A helix-borne phenylalanine, beside a strand of valines and leucine and among several lysines, distinguished this site on a RelE/ParE family toxin from a type II toxin-antitoxin system of Bacillota. The binder was a 125-residue nanobody (VHH). Nothing was tested at the bench: all structures and effects on binding were a model's predictions.

Target sequence: MKVLVDQSVFLFLKENKISISKEIKEIISSLKNFPKMYPRIANDDSIRHFFIKNIEFGYMIDEDKIIIADCKFTKSNKTLKIKRYLNKLTNR

Starting binder sequence: EVQLVESGGRLVRTGGSLRLSCAASGYTPSTPQAGWFRQAPGKEREVVAAIALFDGSTWYADSVKGRFTISRDNAKNTVYLQMNSLKPEDTAVYYCARGRLFSFDPMSASEVDYWGQGTQVTVSS

In silico complex, binder last:
């Protein structure tokens, strides 16, 4: 299964000068084989998350693709913007 | 309006070299992945090379490995394709592509958000 990463994740890491390239590559490799490896975020079966250090990453499973759609600091009160990603994929 | 504009396509002899450029015109959001695709007459458009902003990783189709090199100039918002040791089977319209999604796998046409208009490369015997 193909794993895709949204530009907002890379922008977040760059702007905050965060170096986790090895860790995220290892998780991407695991997700290719085990898409449902990490827990759901709330009650939505298609929206899941994982953590690296103090950063929460949200991902979704969309048919034959896994999309790591957003991330935030774990203690931030921001909401991961994952449902908007589905709308973008279906825009005409 | 955002546009990707290719340039550099022309007629060259077998064994020759050519450099393609793809410049963004207008406002263009930063994109984590860029690539080159090509389409020969009667064939499907295929990915030739891709480059990731994340770590500079490159990917090449087997048919061009060792001959083609993709690169990016961030200051000019331009992506290049250096093509060496050209063969008649490299004859095609070459398209630059940019996407908001990145993958360590080969870039797929369905993942492209912005296409260029194409530039013709013709390799003569």
């Amino acid at each position: 299964m193909k794993v895709l990463v949204d530009q907002s994740v890379f922008l977040f890491l760059k702007e905050n000068k965060i170096s986790i390239s090895k860790e995220i590559k290892e998780i991407i490799s695991s997700l290719k084989n085990f898409p449902k490896m990490y827990p759901r975020i709330a009650n939505d079966d298609s929206i899941r998350h994982f953590f690296i250090k103090n950063i929460e990453f949200g991902y979704m499973i969309d048919e034959d693709k896994i999309i790591i759609a957003d991330c935030k600091f774990t203690k931030s009160n921001k909401t991961l913007k994952i449902k908007r990603y589905l709308n973008k994929l279906t825009n005409r | 309006e955002v546009q990707l504009v290719e340039s550099g396509g022309r007629l060259v002899r077998t064994g020759g070299s050519l450099r393609l450029s793809c410049a963004a015109s207008g406002y263009t959001p930063s994109t984590p992945q860029a690539g080159w695709f090509r389409q020969a007459p009667g064939k499907e458009r295929e990915v030739v090379a891709a480059i990731a902003l994340f770590d500079g990783s490159t990917w090449y189709a087997d048919s061009v490995k060792g001959r083609f090199t993709i690169s990016r100039d961030n200051a000019k918002n331009t992506v290049y394709l250096q093509m060496n040791s050209l063969k008649p089977e490299d004859t095609a319209v070459y398209y630059c592509a940019r996407g908001r999604l990145f993958s360590f796998d080969p870039m797929s046409a369905s993942e492209v958000d912005y296409w260029g208009q194409g530039t013709q490369v013709t390799v003569s015997s």

The starting design, which could not be placed reliably on the target, served as the first running best. Each candidate was made from the running best and compared with it. Swaps always refer to binder residues, and they were carried forward only where stated.

## Candidate 1: L101H

With L101H, predicted binding came out about equal to that of the running best. In the binder's CDR3, His101 lay against target Leu4, Val5, Asp6 and Tyr85. The original leucine had no dependable placement for comparison, so these contacts did not explain the tie.

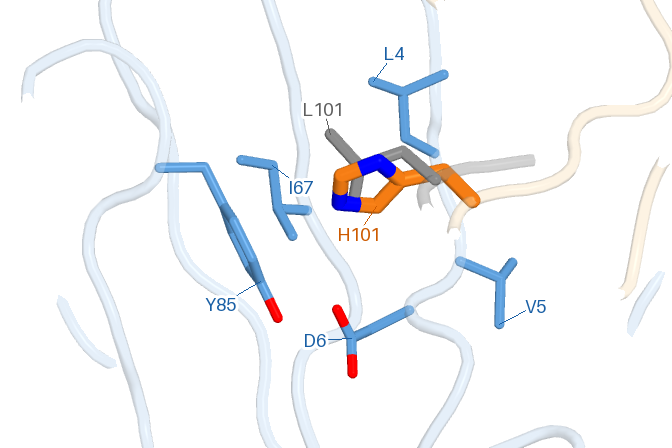
L101H beside target Leu4, Val5, Asp6 and Tyr85, with the old side chain gray, the new one orange and target residues blue. Here and below, any dashes link polar atoms that lie close in one sampled model; only those that persist from model to model count as bonds in the text.

## Candidate 2: S110E

S110E was modelled as an affinity-neutral change. The binder's position was uncertain with either serine or glutamate at this CDR3 site, so the added negative charge could not be assigned a partner.

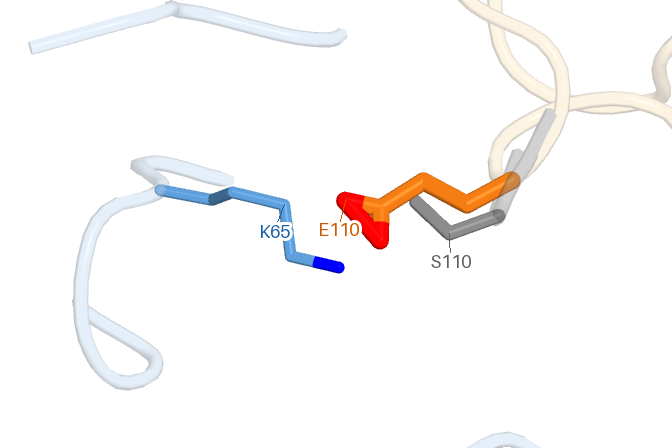
S110E, shown with target Lys65.

## Candidate 3: S103T+F104L

For S103T+F104L, the computed verdict was an improved binder. CDR3, previously unplaced, now had defined contacts. Binder Thr103 rested on target Lys2 and Leu4 and hydrogen-bonded to the Val3 backbone, while binder Leu104 met target Ile28. Threonine's preference for extended backbones may have suited the target's strand, and leucine may have fitted the helix better than phenylalanine, but neither swap was tried alone. Both were carried forward.

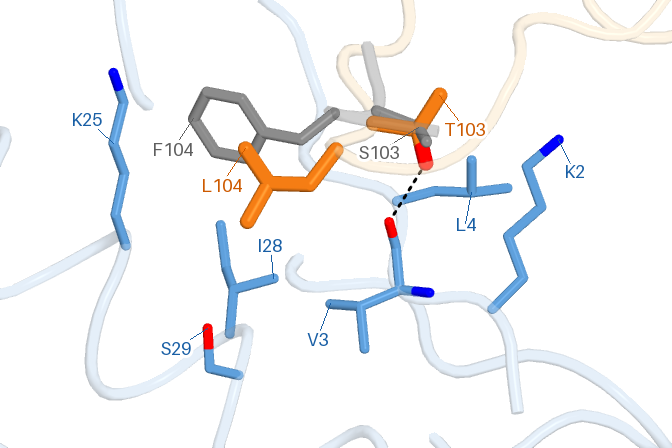
S103T+F104L with target Lys2, Val3, Leu4 and Ile28.

## Candidate 4: S108E+E111L+V112W

If S108E+E111L+V112W were made, the model suggested, binding would probably be improved. Binder Leu111 exchanged glutamate's salt bridge to target Lys2 for packing against Lys2 and Leu4. Binder position 108 only grazed that lysine before and after, and neither residue at 112 kept in contact with the target.

Elsewhere, binder Phe102 reached target Ile28, but binder Thr103 lost target Val3 and Leu4, and binder Asp105 left target Lys2. This mixed exchange gave no clear reason for the gain. All three swaps joined the running best.

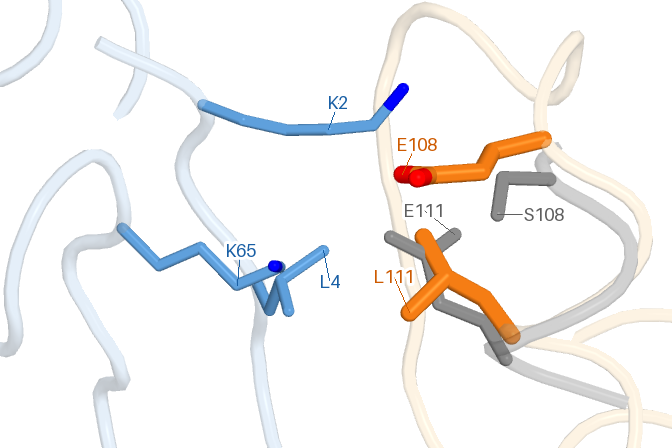
S108E and E111L with target Lys2, Leu4 and Lys65.

## Candidate 5: L101F+L111D

In the model, L101F+L111D seemed to bind more strongly than the running best. Binder Phe101 kept leucine's contacts with target Leu4, Asp6 and Tyr85 and added Val5 and Leu89. Binder Asp111 replaced nonpolar packing with a salt bridge to target Lys2.

Along the loop, binder Phe102 gained target Lys25, binder Thr103 recovered its bond to target Val3, and binder Asp105 paired with target Lys32. A broader ring and better charge pairing could each have helped. Both swaps were kept.

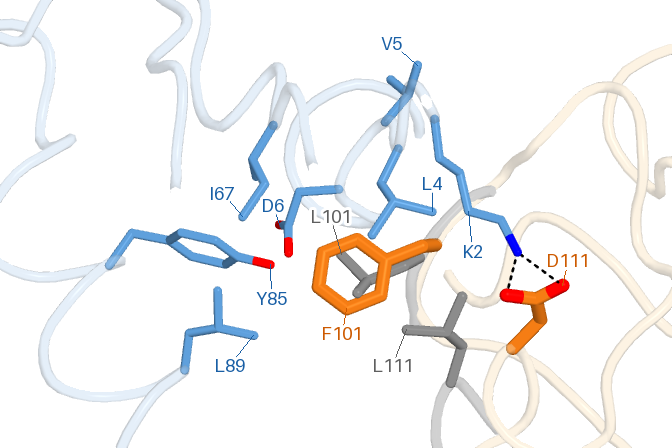
L101F+L111D with target Lys2, Leu4, Val5, Tyr85 and Leu89.

## Candidate 6: F102Y+D111L

With F102Y+D111L, computed binding came out roughly level with the running best. Binder Tyr102 preserved the backbone hydrogen bond to target Val5 and the packing on Val5, Phe10 and Ile28, though not Lys25. Binder Leu111 leaned on target Leu4, and the salt bridges to target Lys2 and Lys32 disappeared. Either the new packing compensated or those bridges contributed little.

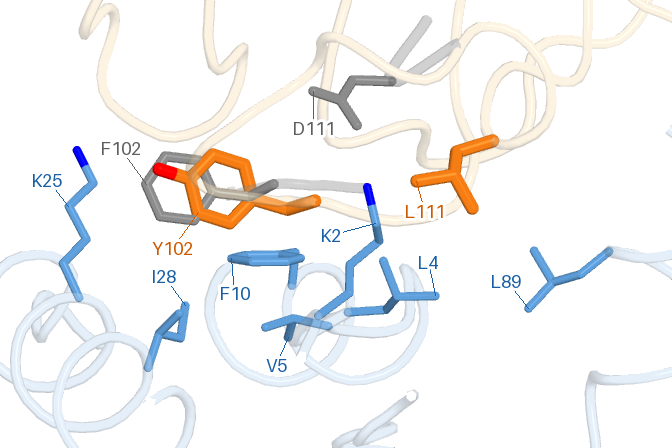
F102Y+D111L with target Lys2, Leu4, Val5, Phe10 and Ile28.

## Candidate 7: T31Y+T103W

T31Y+T103W was predicted to be a strongly affinity-reducing change. Binder Thr31, in CDR1, had only brushed target Gln7, whereas binder Thr103 had sat against the target's strand at Val3 and Leu4. The variant had no reliable placement. Tryptophan may have been too bulky beside the strand, although the tyrosine could have shared the blame.

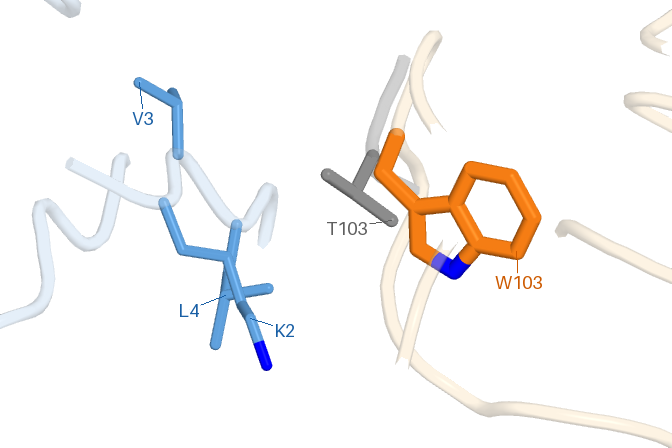
T103W with target Lys2, Val3 and Leu4.

## Candidate 8: T31H

The predicted verdict on T31H was an equivalent binder. Histidine skimmed target Gln7 just as threonine had, and binder Pro29 picked up a contact with the same glutamine. Position 31 appeared to sit at the rim, with room for a modest ring but little for it to grip.

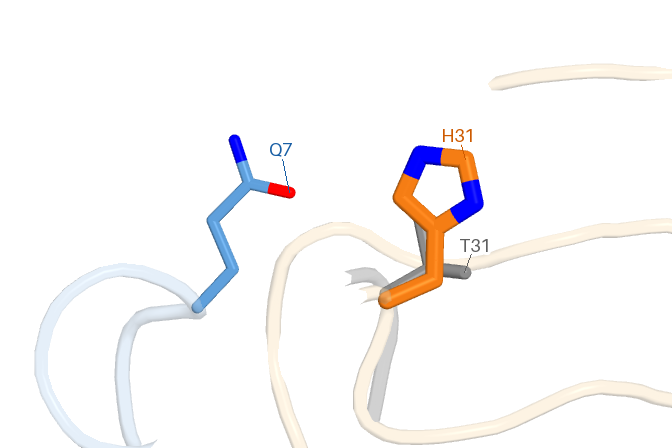
T31H beside target Gln7.

## Candidate 9: P32A+F101R

If P32A+F101R were made, binding would be expected to suffer severely. Binder Ala32 retained proline's contacts with target Gln7 and Phe10. Binder Arg101 formed a salt bridge with target Asp6, but lost Leu89 and brought its positive charge near target Lys88.

Binder Ser30, Arg100 and Phe102 also lost their packing on target Leu11, Gln7 and Lys25, respectively. Charge repulsion, or a looser CDR1 without proline, may have outweighed the new bridge.

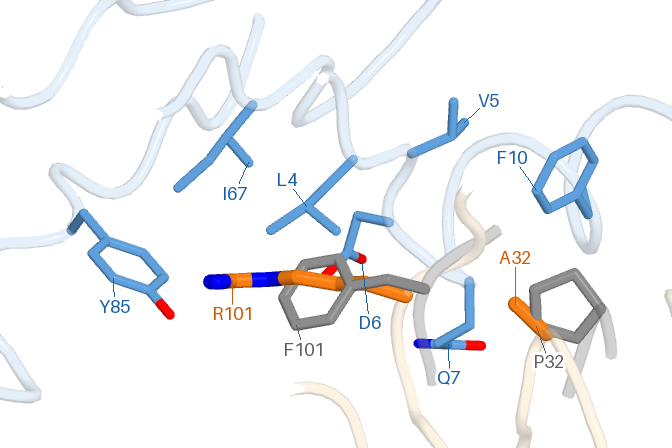
P32A+F101R with target Leu4, Asp6, Gln7, Phe10 and Tyr85.

## Candidate 10: F102I+L104K+D111E

As modelled, F102I+L104K+D111E seemed to bind far less strongly than the running best. Binder Phe102 and Leu104 had together covered target Val5, Phe10, Lys25 and Ile28, and binder Asp111 had paired with target Lys2. No trustworthy pose remained. Since D111E preserved the charge, likelier causes were the lost ring and a new lysine near target Lys25.

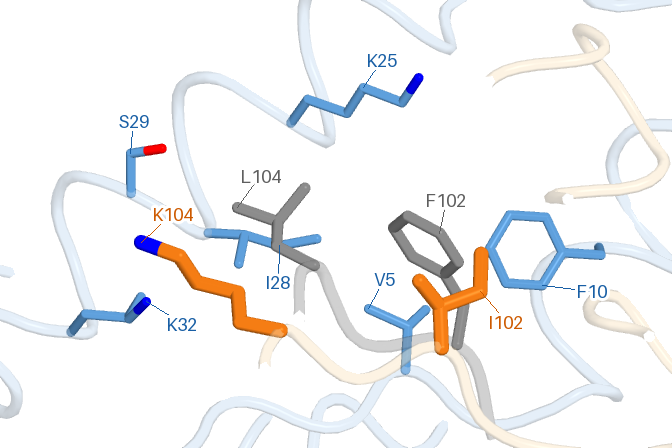
F102I and L104K laid onto the running best's pose, with target Val5, Phe10, Lys25 and Ile28.

## Candidate 11: F102W+L104D

With F102W+L104D, predicted binding came out weaker than for the running best. Binder Trp102 held phenylalanine's contacts except target Lys25. Binder Asp104 gave up leucine's packing on target Lys25 and Ile28, instead bonding to the Val3 backbone and forming a salt bridge with Lys32.

Binder Asp105 lost its own bridge to that lysine and touched target Lys2, while binder Phe54 lost target Lys25. The variant apparently sacrificed nonpolar contact merely to exchange one salt bridge for another.

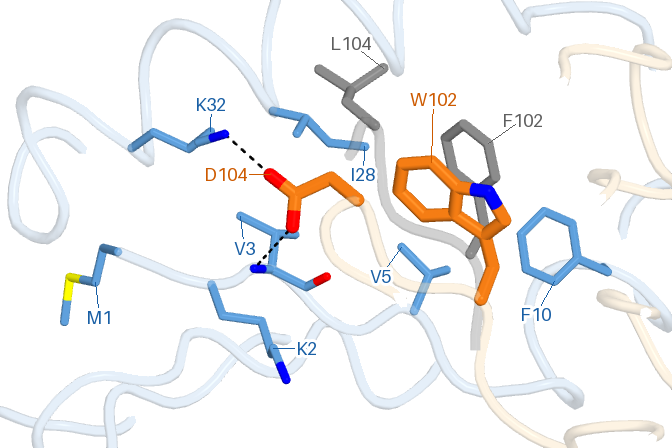
F102W+L104D with target Val3, Val5, Phe10, Ile28 and Lys32.

## Candidate 12: W112V

W112V was computed to be an affinity-enhancing change. Neither side chain made lasting contact with the target, so the contacts offered no explanation; an effect on the shape of CDR3 was one possibility. The swap restored the starting valine, suggesting that tryptophan had been a passenger in candidate 4. This variant became the running best.

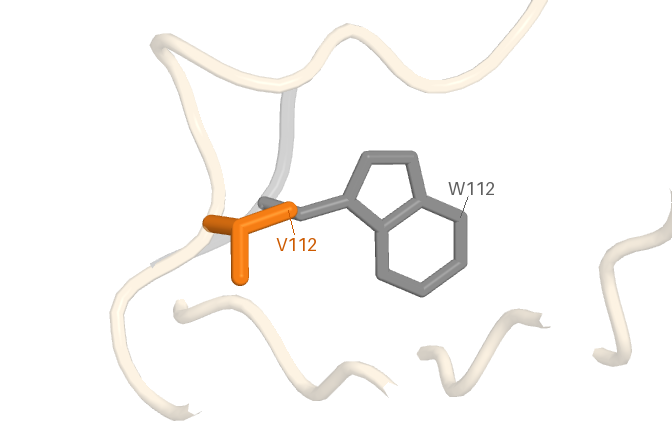
W112V, with no target residue near enough to be drawn.

## Candidate 13: S30N+F102G+L104I

For S30N+F102G+L104I, the modelled verdict was a greatly impaired binder. Binder Ser30 had touched target Leu11, and binder Phe102 and Leu104 had shared target Lys25 and Ile28. The variant could not be positioned with confidence. Glycine removed the ring that also covered target Val5 and Phe10, a plausible cause, though it was not separated from the other swaps.

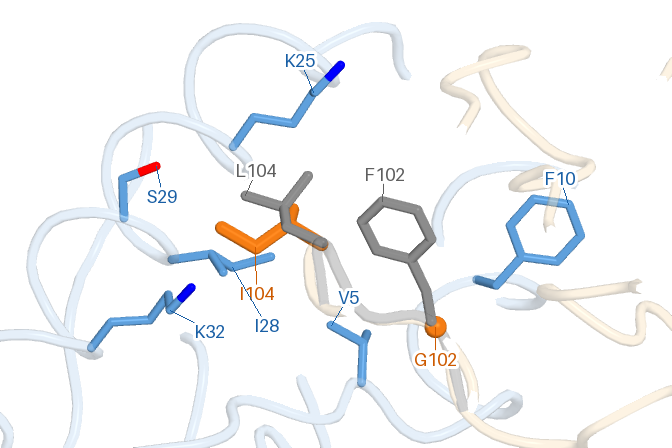
F102G and L104I with target Val5, Phe10, Lys25 and Ile28.

## Candidate 14: F54D+D105Q

If F54D+D105Q were made, predicted binding would be badly compromised. Binder Phe54, in CDR2, had rested on target Phe10, Ser21 and Lys25, and binder Asp105 had paired with target Lys32. The pose became uncertain. Because candidate 6 had lost that salt bridge without apparent cost, replacing the ring with a short, charged side chain was the stronger suspect.

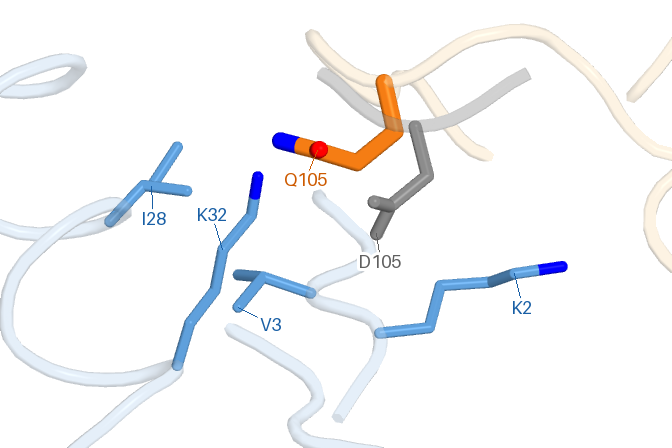
D105Q with target Lys2, Val3, Ile28 and Lys32.

## Candidate 15: F101Y+F102W+E108S

By prediction, F101Y+F102W+E108S bound much less strongly than the running best. Binder Tyr101 kept target Leu4 and Asp6 but lost Tyr85, while binder Trp102 retained all of phenylalanine's partners. Binder Ser108 lacked glutamate's salt bridge and scarcely reached target Lys2, and the hydrogen bond from binder Ser57 to target Lys25 vanished. Several small losses may have added up.

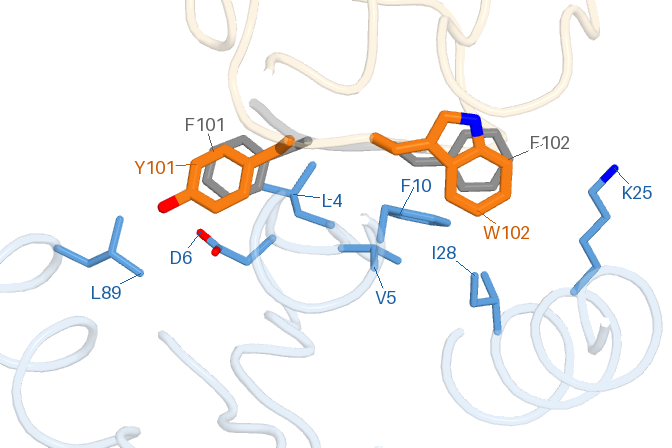
F101Y and F102W with target Leu4, Val5, Asp6, Phe10 and Ile28.

## Candidate 16: F54W+S57G+L104E

With F54W+S57G+L104E, modelled binding came out far weaker than for the running best. Binder Trp54 stayed on target Phe10 and Ser21 but traded Lys25 for Ile24, and binder Gly57 lost serine's hydrogen bond to that lysine. Binder Glu104 only grazed the helix that leucine had packed against.

Binder Thr103 gained target Lys2 and Leu4, but binder Phe101 lost target Tyr85, and binder Phe102 lost target Lys25 and Ile28. Together, these changes suggested a loosened hold on the helices.

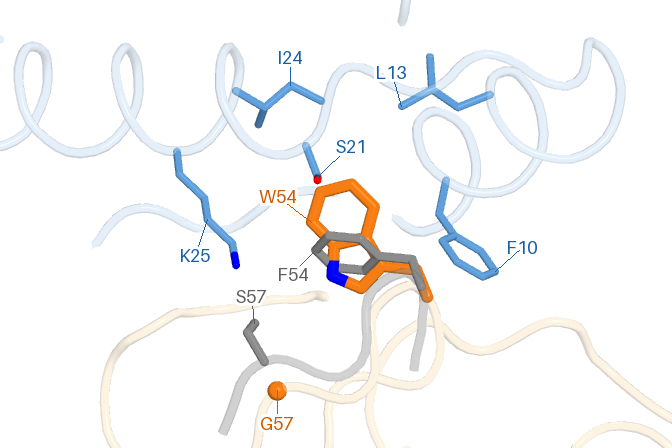
F54W and S57G with target Phe10, Ser21, Ile24 and Lys25.

## Candidate 17: F102W+E108S+A109E

F102W+E108S+A109E was a sharply affinity-reducing change in the model. Binder Trp102 again kept phenylalanine's partners, binder Ser108 offered target Lys2 a hydrogen bond in place of a salt bridge, and position 109 stayed off the interface.

Binder Ser57 lost its bond to target Lys25, and binder Arg100 lost its backbone bond and packing with target Gln7. The larger ring may have displaced its neighbours, but this candidate shared both F102W and E108S with candidate 15, leaving the cause unresolved.

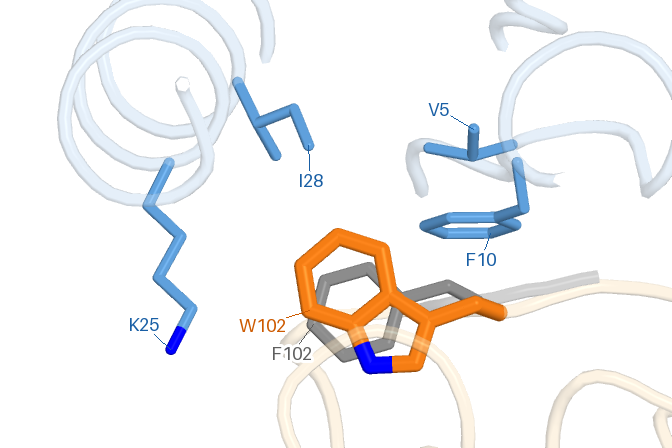
F102W with target Val5, Phe10, Lys25 and Ile28.

## Candidate 18: F101I

The computed verdict on F101I was a severely impaired binder. Binder Phe101 had lain across target Leu4, Asp6 and Tyr85, and with isoleucine no dependable pose emerged. This lone swap showed how sensitive the position was. Leucine had made those same contacts earlier, so shape probably mattered beyond hydrophobicity: isoleucine branches immediately beside the backbone.

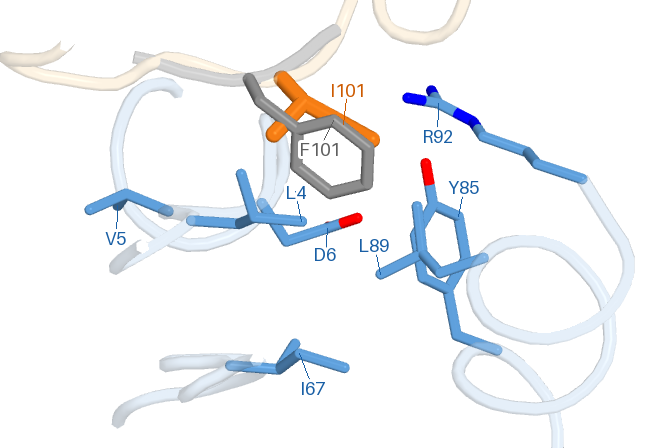
F101I with target Leu4, Asp6, Tyr85 and Leu89.

## Candidate 19: T31D+F54R

If T31D+F54R were made, binding would be expected to fall steeply. Binder Thr31 had barely reached target Gln7, while binder Phe54 had covered target Phe10, Ser21 and Lys25. The variant's placement was unresolved. Arginine removed that ring and would have put positive charge near the lysine, a likely but unisolated cause.

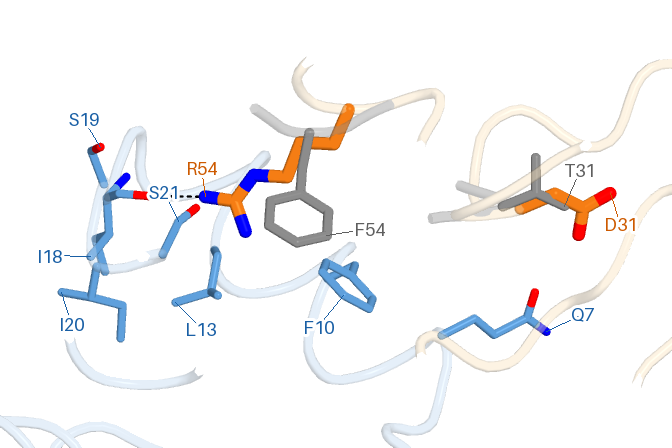
T31D+F54R with target Gln7, Phe10 and Ser21.

## The final design

Candidate 12 was the overall best, with far stronger predicted binding than the start and a confidently modelled interface. It differed from the start by L101F+S103T+F104L+S108E+E111D, all in CDR3.

Final binder sequence: EVQLVESGGRLVRTGGSLRLSCAASGYTPSTPQAGWFRQAPGKEREVVAAIALFDGSTWYADSVKGRFTISRDNAKNTVYLQMNSLKPEDTAVYYCARGRFFTLDPMEASDVDYWGQGTQVTVSS

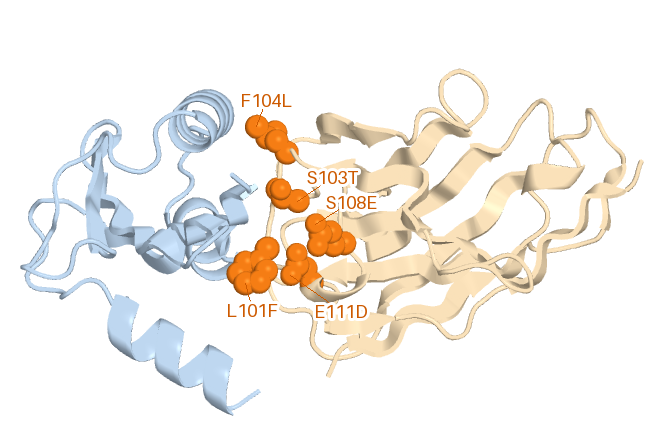
The final complex, with the target pale blue, the binder pale orange and side chains that differ from the start as orange spheres.

## What the predictions favored

The predictions favored a CDR3 running along the target's strand, with binder Arg100, Phe102 and Thr103 hydrogen-bonded to the backbones of target Gln7, Val5 and Val3. The preferred binder side chains were phenylalanine at 101 against target Leu4 and Tyr85, phenylalanine or perhaps tyrosine at 102 against target Phe10 and Ile28, compact threonine at 103, and leucine at 104 against target Lys25 and Ile28. Binder Pro32 and Phe54 also covered target Phe10.

Around this core, acidic binder residues met basic target ones: Asp55 with Lys25, Asp105 with Lys32, Glu108 and Asp111 with Lys2, and Asp113 with Arg92. Binder Arg100 paired with target Asp6. Some bridges appeared replaceable, and new ones did not rescue variants that lost core packing.

Single swaps argued against isoleucine at binder position 101 and tryptophan at 112. Combined swaps argued, less directly, against charge at 54, 101 or 104, tryptophan at 102 or 103, removing the ring at 102, and shortening Glu108 to serine.